Design review: a minibinder against a Pontibacter QdtA cupin protein

The target was a sugar 3,4-ketoisomerase QdtA cupin domain-containing protein from Pontibacter, possibly a single domain of it: MPATPYLLSFHRVGSPEVGFITSTQLAENIPFEIKRVFWTQDTPLGVERGHHANMATEEVLIALSGSIKVLTDTGREKQGFELTHPQEGLYIPAMCWTELYFSEGATALCLTSTDFSEADYIRDYNRFRKLASHIES

The starting design was a 92-residue minibinder: DDDIEVNVMPVGKFLFIKLFSEKRKMKVEAIDKNGKPLEVYAYGRSSTVHVPELSKKEKEKVKKAVEESKDPVKAAKEALKEVGVELSVKEE

Structure prediction before any mutation:
């Protein structure tokens, strides 16, 4: 089946009096082995992130604080998502173009299926469109 | 008009409207019913308009109008005008 982005929910325990722990594990809801974790902080208002697709890397994106609006494009379907709580994640498959819009002070955490490789990135939307059109089978 | 794609995507309380052309650059502007400019983000040959404060029904109506139209730019302008947004699309 063709892969598509979708929202994940994470387990959260605790209370306002003691705080909360939110967790995820491979066997529960992350559909790949995590190879790399990174986080993004202090993105200025009006600055966009993303504007790429990955040829092979799968990702899960989490808003640890603030919110992130995400546009996704698989070449077959375009969707919009909003991440507003750290117990939500967005699964982003390979060959899925993303554009990210951060709220002021947002912190993002990203879990990926591969080590970083620039060769895995498609940074030109026109090129993405052409490559995605050939994946129909 | 003939090469401009329009995609309508609900995102939380916003409606994002992405215009894209392989052939040409466009200047895209939008204002609300009070004359206040809406945020428009340009990247390459794409522009994305962030439309706030639409109800779920209003967002679905705009999306459907654009998706069913043979002239999506015209449909977007007409559907947005019904919800108080004036969209301008000009070739640069």
């Amino acid at each position: 089946m063709p892969a598509t982005p979708y929202l994940l929910s994470f387990h959260r325990v605790g209370s306002p009096e003691v705080g909360f722990i939110t967790s995820t594990q491979l066997a529960e809801n992350i559909p790949f082995e995590i190879k790399r974790v990174f986080w993004t902080q202090d993105t200025p208002l009006g600055v966009e992130r993303g504007h790429h697709a990955n040829m092979a890397t799968e990702e899960v994106l989490i808003a640890l604080s603030g919110s992130i609006k995400v546009l996704t494009d698989t070449g077959r379907e375009k969707q919009g998502f909003e991440l507003t709580h750290p117990q939500e994640g967005l699964y982003i498959p390979a060959m899925c173009w993303t554009e990210l819009y951060f709220s002021e002070g947002a912190t993002a955490l990203c879990l990926t299926s591969t080590d970083f490789s620039e060769a895995d990135y498609i940074r030109d939307y026109n090129r993405f469109r052409k490559l995605a059109s050939h994946i129909e089978s | 008009d003939d090469d401009i794609e329009v995609n309508v995507m609900p995102v939380g309380k916003f409606l994002f409207i992405k215009l894209f052309s392989e052939k040409r650059k466009m200047k895209v502007e939008a204002i609300d019913k009070n004359g206040k400019p809406l945020e428009v983000y340009a990247y390459g040959r794409s522009s994305t308009v962030h439309v706030p404060e639409l109800s779920k029904k209003e967002k679905e109506k705009v999306k459907k109008a654009v998706e069913e139209s043979k002239d999506p730019v015209k449909a977007a302008k007409e559907a947005l005008k019904e919800v108080g947004v004036e969209l301008s699309v000009k070739e640069e």

The site lay mostly on the target's strands, where L71 and Y101 offered nonpolar surface among the charged K69, K78 and E99. It extended to a helix bearing Y125, N126 and R129, and to loop residues E48 and H51. The binder met it with strands 1, 2, 4 and 5. All structures and binding effects described here were computed, not measured.

Step 1 changed the binder's F to Q at position 20 and H to T at position 50, and predicted affinity decreased. F20 had rested against the target's Y125, N126 and R129, and H50 against its Y101. The variant could not be placed reliably on the target, and either lost ring might have mattered. The start remained the working design.

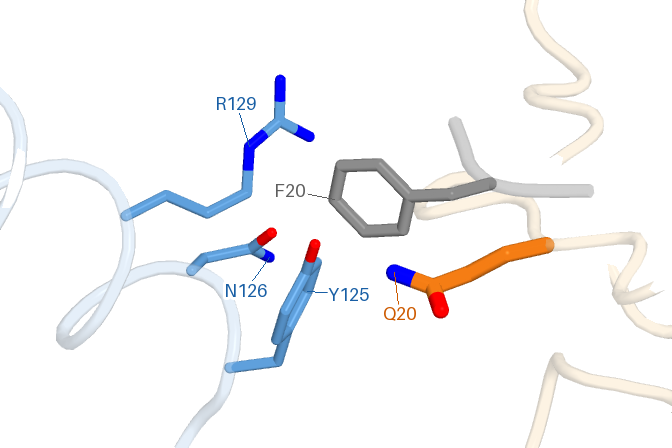
F to Q at position 20, with the old side chain gray, the new one orange and target residues Y125, N126 and R129 blue. The close-ups each come from a single predicted structure, whose polar contacts are dashed; the text counts only contacts that most of the models share.

Step 2 combined N to D at position 7 with F to D at position 20, and ranked about the same. The binder's D7 and E5 gained salt bridges to target K78, while D20 only grazed target Y125. Better charge pairing may have offset the lost helix contact. Neither substitution was kept.

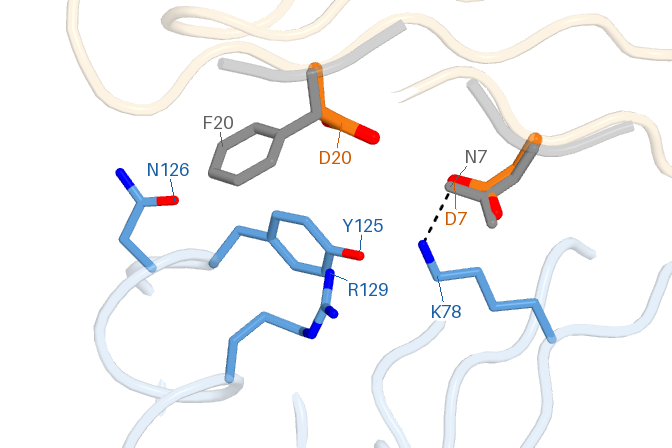
N to D at position 7 and F to D at position 20, with target K78, Y125, N126 and R129.

In step 3, M to Y at position 9 greatly increased predicted affinity. Both side chains, on strand 1, lay against the target's L71, K78 and Q79, so the broad, rigid ring probably fitted that surface better than flexible methionine. Binder E22 also gained a salt bridge to target R129. This became the working design.

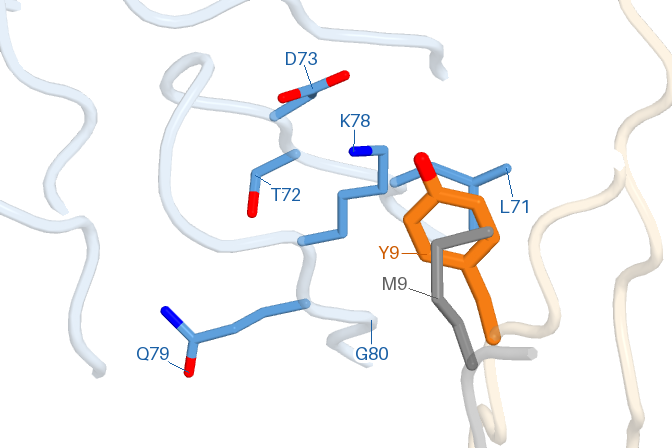
M to Y at position 9, beside target L71, K78 and Q79.

Step 4, Y to W at position 9 with H to F at position 50, ranked far worse. No dependable model of the complex emerged. Tryptophan may have been too bulky for the space beside target L71, but the change facing target Y101 could also have been responsible.

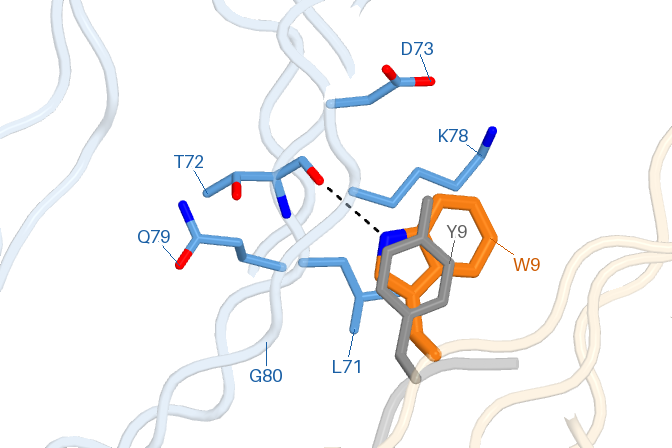
Y to W at position 9, beside target L71, K78 and Q79.

Step 5 made two substitutions on strand 2, F to I at position 16 and K to F at position 18, and predicted affinity decreased. I16 no longer reached target Y101, and F18 kept contact with target Y125 but gave up the salt bridge to E99. Binder E22 lost its salt bridge too. New hydrogen bonds from binder T48 and H50 evidently did not compensate.

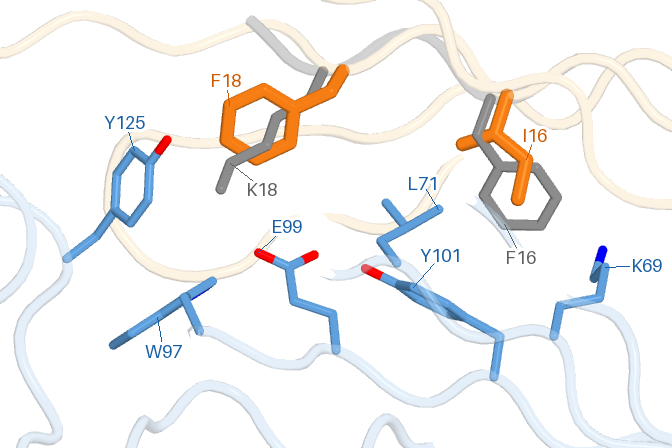
F to I at position 16 and K to F at position 18, with target L71, E99, Y101 and Y125.

Step 6 paired N to D at position 7 with H to G at position 50, and ranked better. D7 added a salt bridge to target K78, whereas G50 lost contact with target Y101 and binder E22 lost its bridge to R129. The new charge pair is a plausible source of the gain, though it was never tested alone. Both substitutions were carried forward.

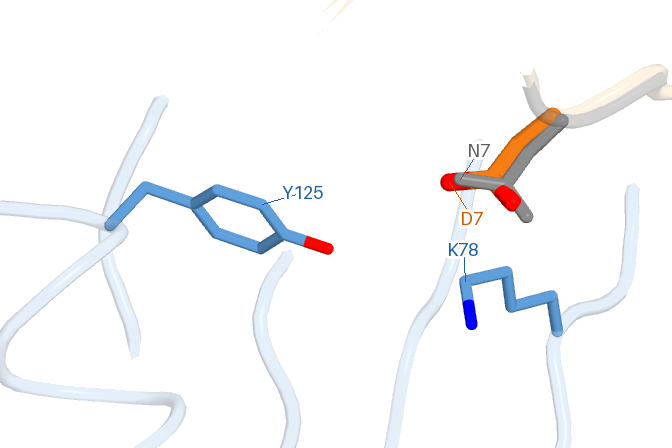
N to D at position 7, with target K78 and Y125.

With Y to H at position 41, step 7 left predicted affinity essentially unchanged. Histidine preserved strand 4's contacts with the target's G46 and Y101 and added a hydrogen bond to its E48. Such a bond may earn little when it competes with water. Y41 stayed.

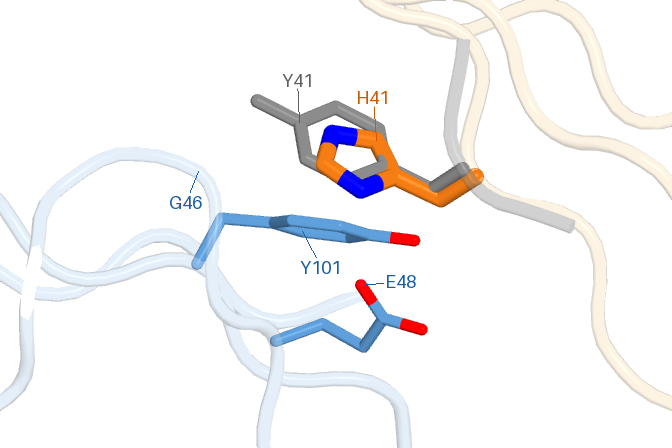
Y to H at position 41, near target G46, E48 and Y101.

Step 8 introduced E to R at position 39 and Y to R at position 43, and ranked about level with the working design. R39, in a loop, made fuller contact with target G46. R43 stayed against the target's H51 and exchanged a hydrogen bond to its R123 backbone for a salt bridge to its E48, perhaps an even trade. Neither was adopted.

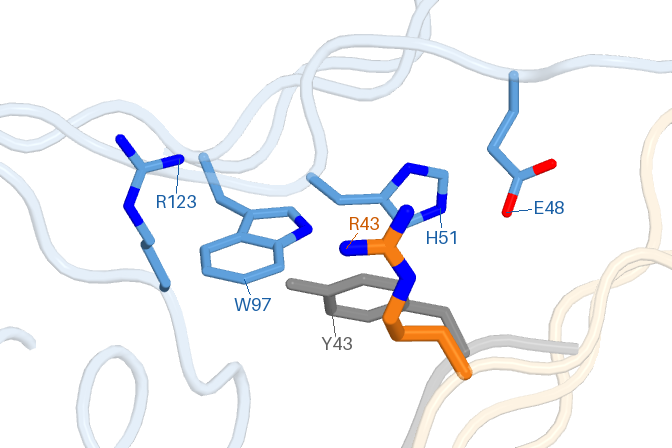
Y to R at position 43, near target E48, H51 and R123.

Step 9, F to A at position 16 with E to R at position 39, decreased predicted affinity. A16 touched only target L71, losing K69 and Y101. R39 lay against target L45, and binder Y43 lost its hydrogen bond. Since R39 had appeared in a neutral pair, removal of the ring was the likelier cause.

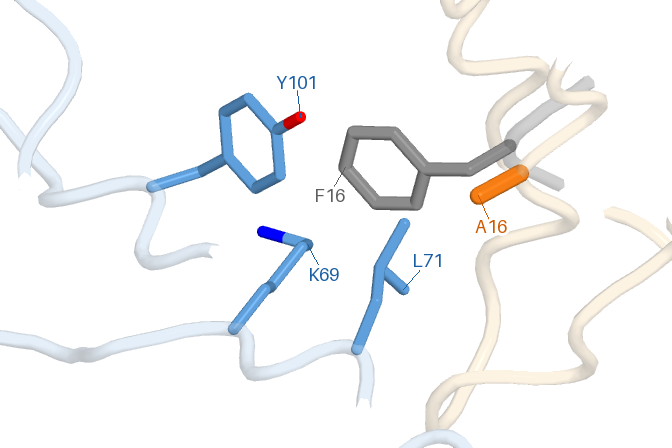
F to A at position 16, facing target K69, L71 and Y101.

Step 10 changed F to L at position 20 and S to D at position 46, and ranked worse. Leucine reached only Y125 on the target helix, while D46 put a negative charge near target E99, where serine had made no lasting contact. Binder D7, K18 and Y43 also lost interactions. Reduced packing and charge repulsion could both have contributed.

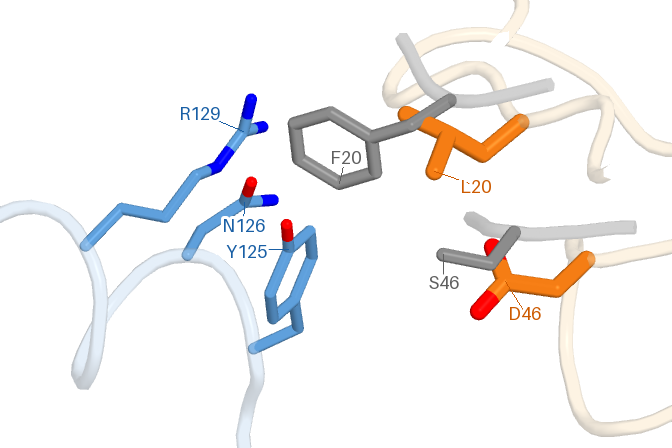
F to L at position 20 and S to D at position 46, with target Y125, N126 and R129.

In step 11, F to D at position 14 and K to E at position 56 together increased predicted affinity. F14 had simply leaned on target K69; aspartate kept that contact and added a salt bridge. Position 56, on the binder's first helix, had no stable target contact before or after. That suggests D14 mattered more, although a longer-range charge effect remains possible. Both joined the working design.

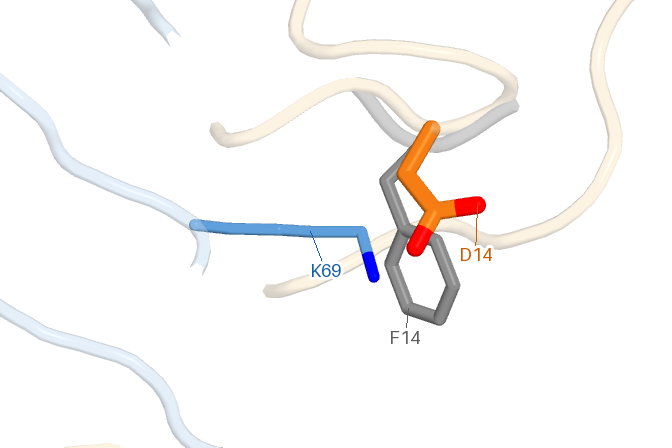
F to D at position 14, beside target K69.

Step 12 tried V to M at position 11 with Y to E at position 43, and ranked worse. Methionine traded the target's F81 and E82 for V70 and L71, and binder F16 lost its own contact with L71, which suggests crowding. E43 still touched target H51, leaving its share of the loss unclear.

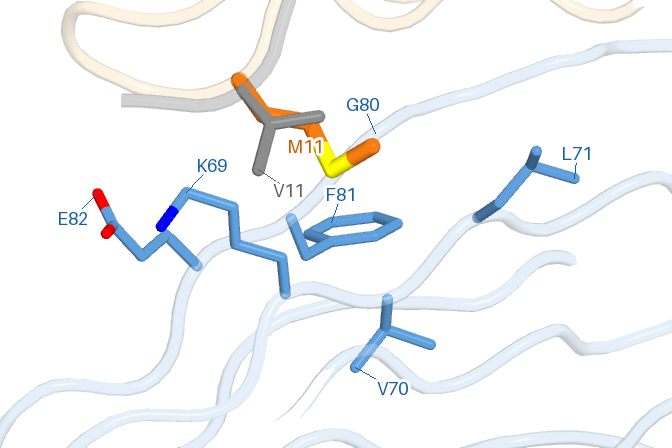
V to M at position 11, with target K69, V70, L71, G80, F81 and E82.

For step 13, Y to F at position 9 accompanied F to R at position 20, and predicted affinity decreased. F9 kept tyrosine's packing partners. R20 touched the target's Y125 and hydrogen-bonded to its N126, but brought positive charge close to its R129. Binder K18 also lost contact with target Y125, and binder T48 lost a hydrogen bond to target E99.

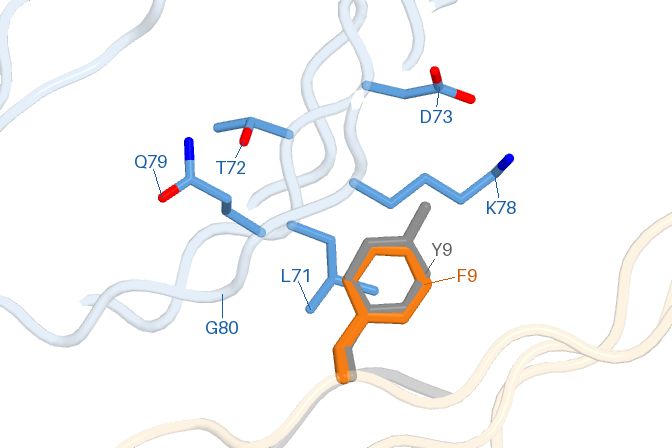
Y to F at position 9, beside target L71, K78 and Q79.

Step 14 combined F to R at position 20 with E to L at position 22, and ranked worse. E22 had only brushed target N126, and leucine made no persistent contact. R20 behaved as before, with the same losses elsewhere. The shared arginine was therefore the simplest explanation for both results, though neither step isolated it.

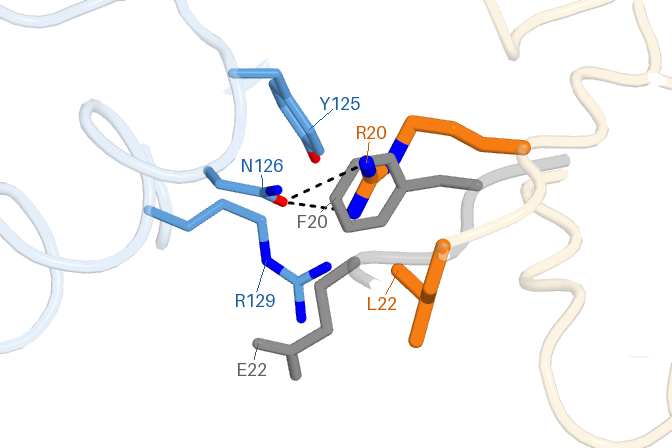
F to R at position 20 and E to L at position 22, with target Y125, N126 and R129.

Step 15 was a single substitution, Y to M at position 9, and predicted affinity decreased. Methionine held on to target L71 but here lost K78 and Q79. As in step 3, the ring appeared to suit this surface better.

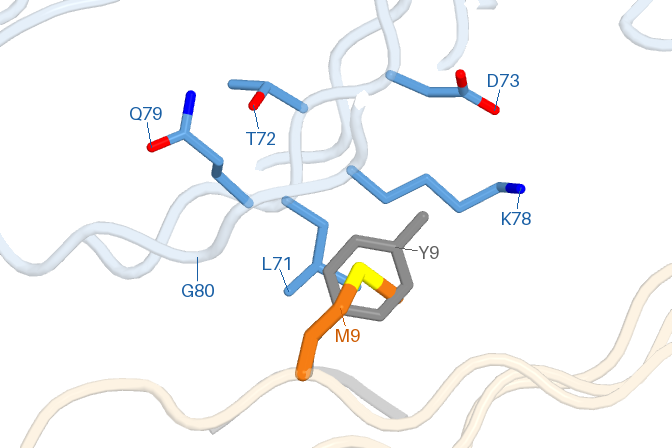
Y to M at position 9, beside target L71, K78 and Q79.

In step 16, Y to R at position 9 with T to M at position 48 ranked far worse. R9 kept tyrosine's neighbours and added hydrogen bonds to the target backbone at T72 and Q79. Binder M48 replaced the hydrogen bond to target E99 with packing against Y101, while binder V11, K18 and F20 all lost some contact. The new bonds may not have repaid those losses or the cost of drawing arginine out of water.

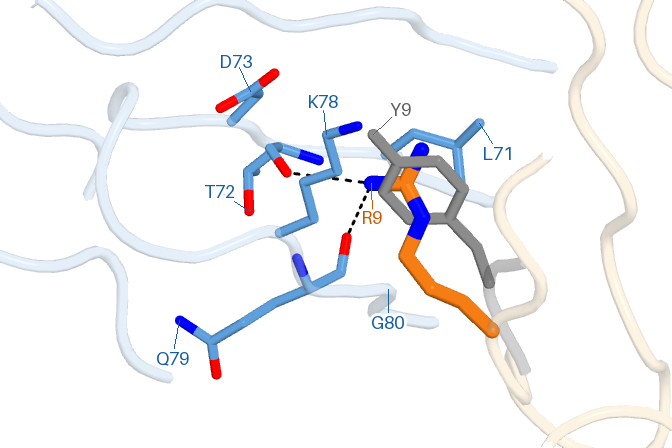
Y to R at position 9, beside target L71, T72, K78 and Q79.

Step 17 changed V to L at position 11 and Y to I at position 41, and predicted affinity decreased sharply. L11 gained target L71 and lost E82, much as methionine had. I41 kept target Y101 and added G46 and E48. These contacts do not explain so large a drop.

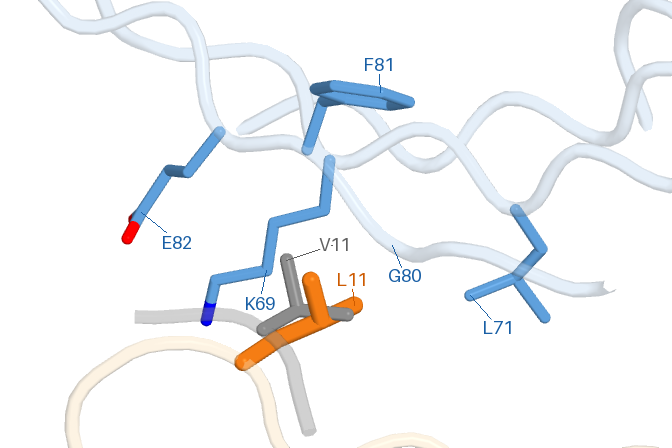
V to L at position 11, with target K69, L71, G80, F81 and E82.

The best design was the one from step 11, which carried D7, Y9, D14, G50 and E56. It ranked far better than the start, and its interface was predicted with confidence.

Its sequence was: DDDIEVDVYPVGKDLFIKLFSEKRKMKVEAIDKNGKPLEVYAYGRSSTVGVPELSEKEKEKVKKAVEESKDPVKAAKEALKEVGVELSVKEE

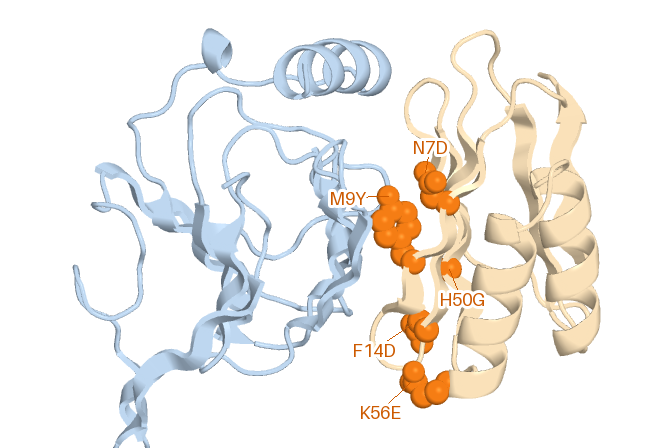
The final complex, with the target pale blue, the binder pale orange and side chains that differ from the start as orange spheres.

Overall, the predictions favored a binder whose first two strands covered the surface around target L71 and paired with the nearby charges. Tyrosine at binder position 9 had the clearest support, from single substitutions in both directions. Paired substitutions suggested keeping a compact valine at 11, phenylalanine at 16 to span target K69, L71 and Y101, and phenylalanine at 20 against the target helix. They also favored aspartates at 7 and 14, facing target K78 and K69, and lysine at 18, facing target E99, although D7 only packed against K78 in the final model. Binder E5 paired with target R129 and T48 hydrogen-bonded to target E99, while positions 41 and 43 tolerated histidine and arginine respectively, without gain.

The predictions disfavored variants with tryptophan or arginine at binder position 9, longer side chains at 11 or smaller ones at 16, and those placing like charges beside target E99 or R129. Each of these came with a second substitution, so the individual penalties remain uncertain. Added hydrogen bonds were not in themselves a good guide to predicted affinity.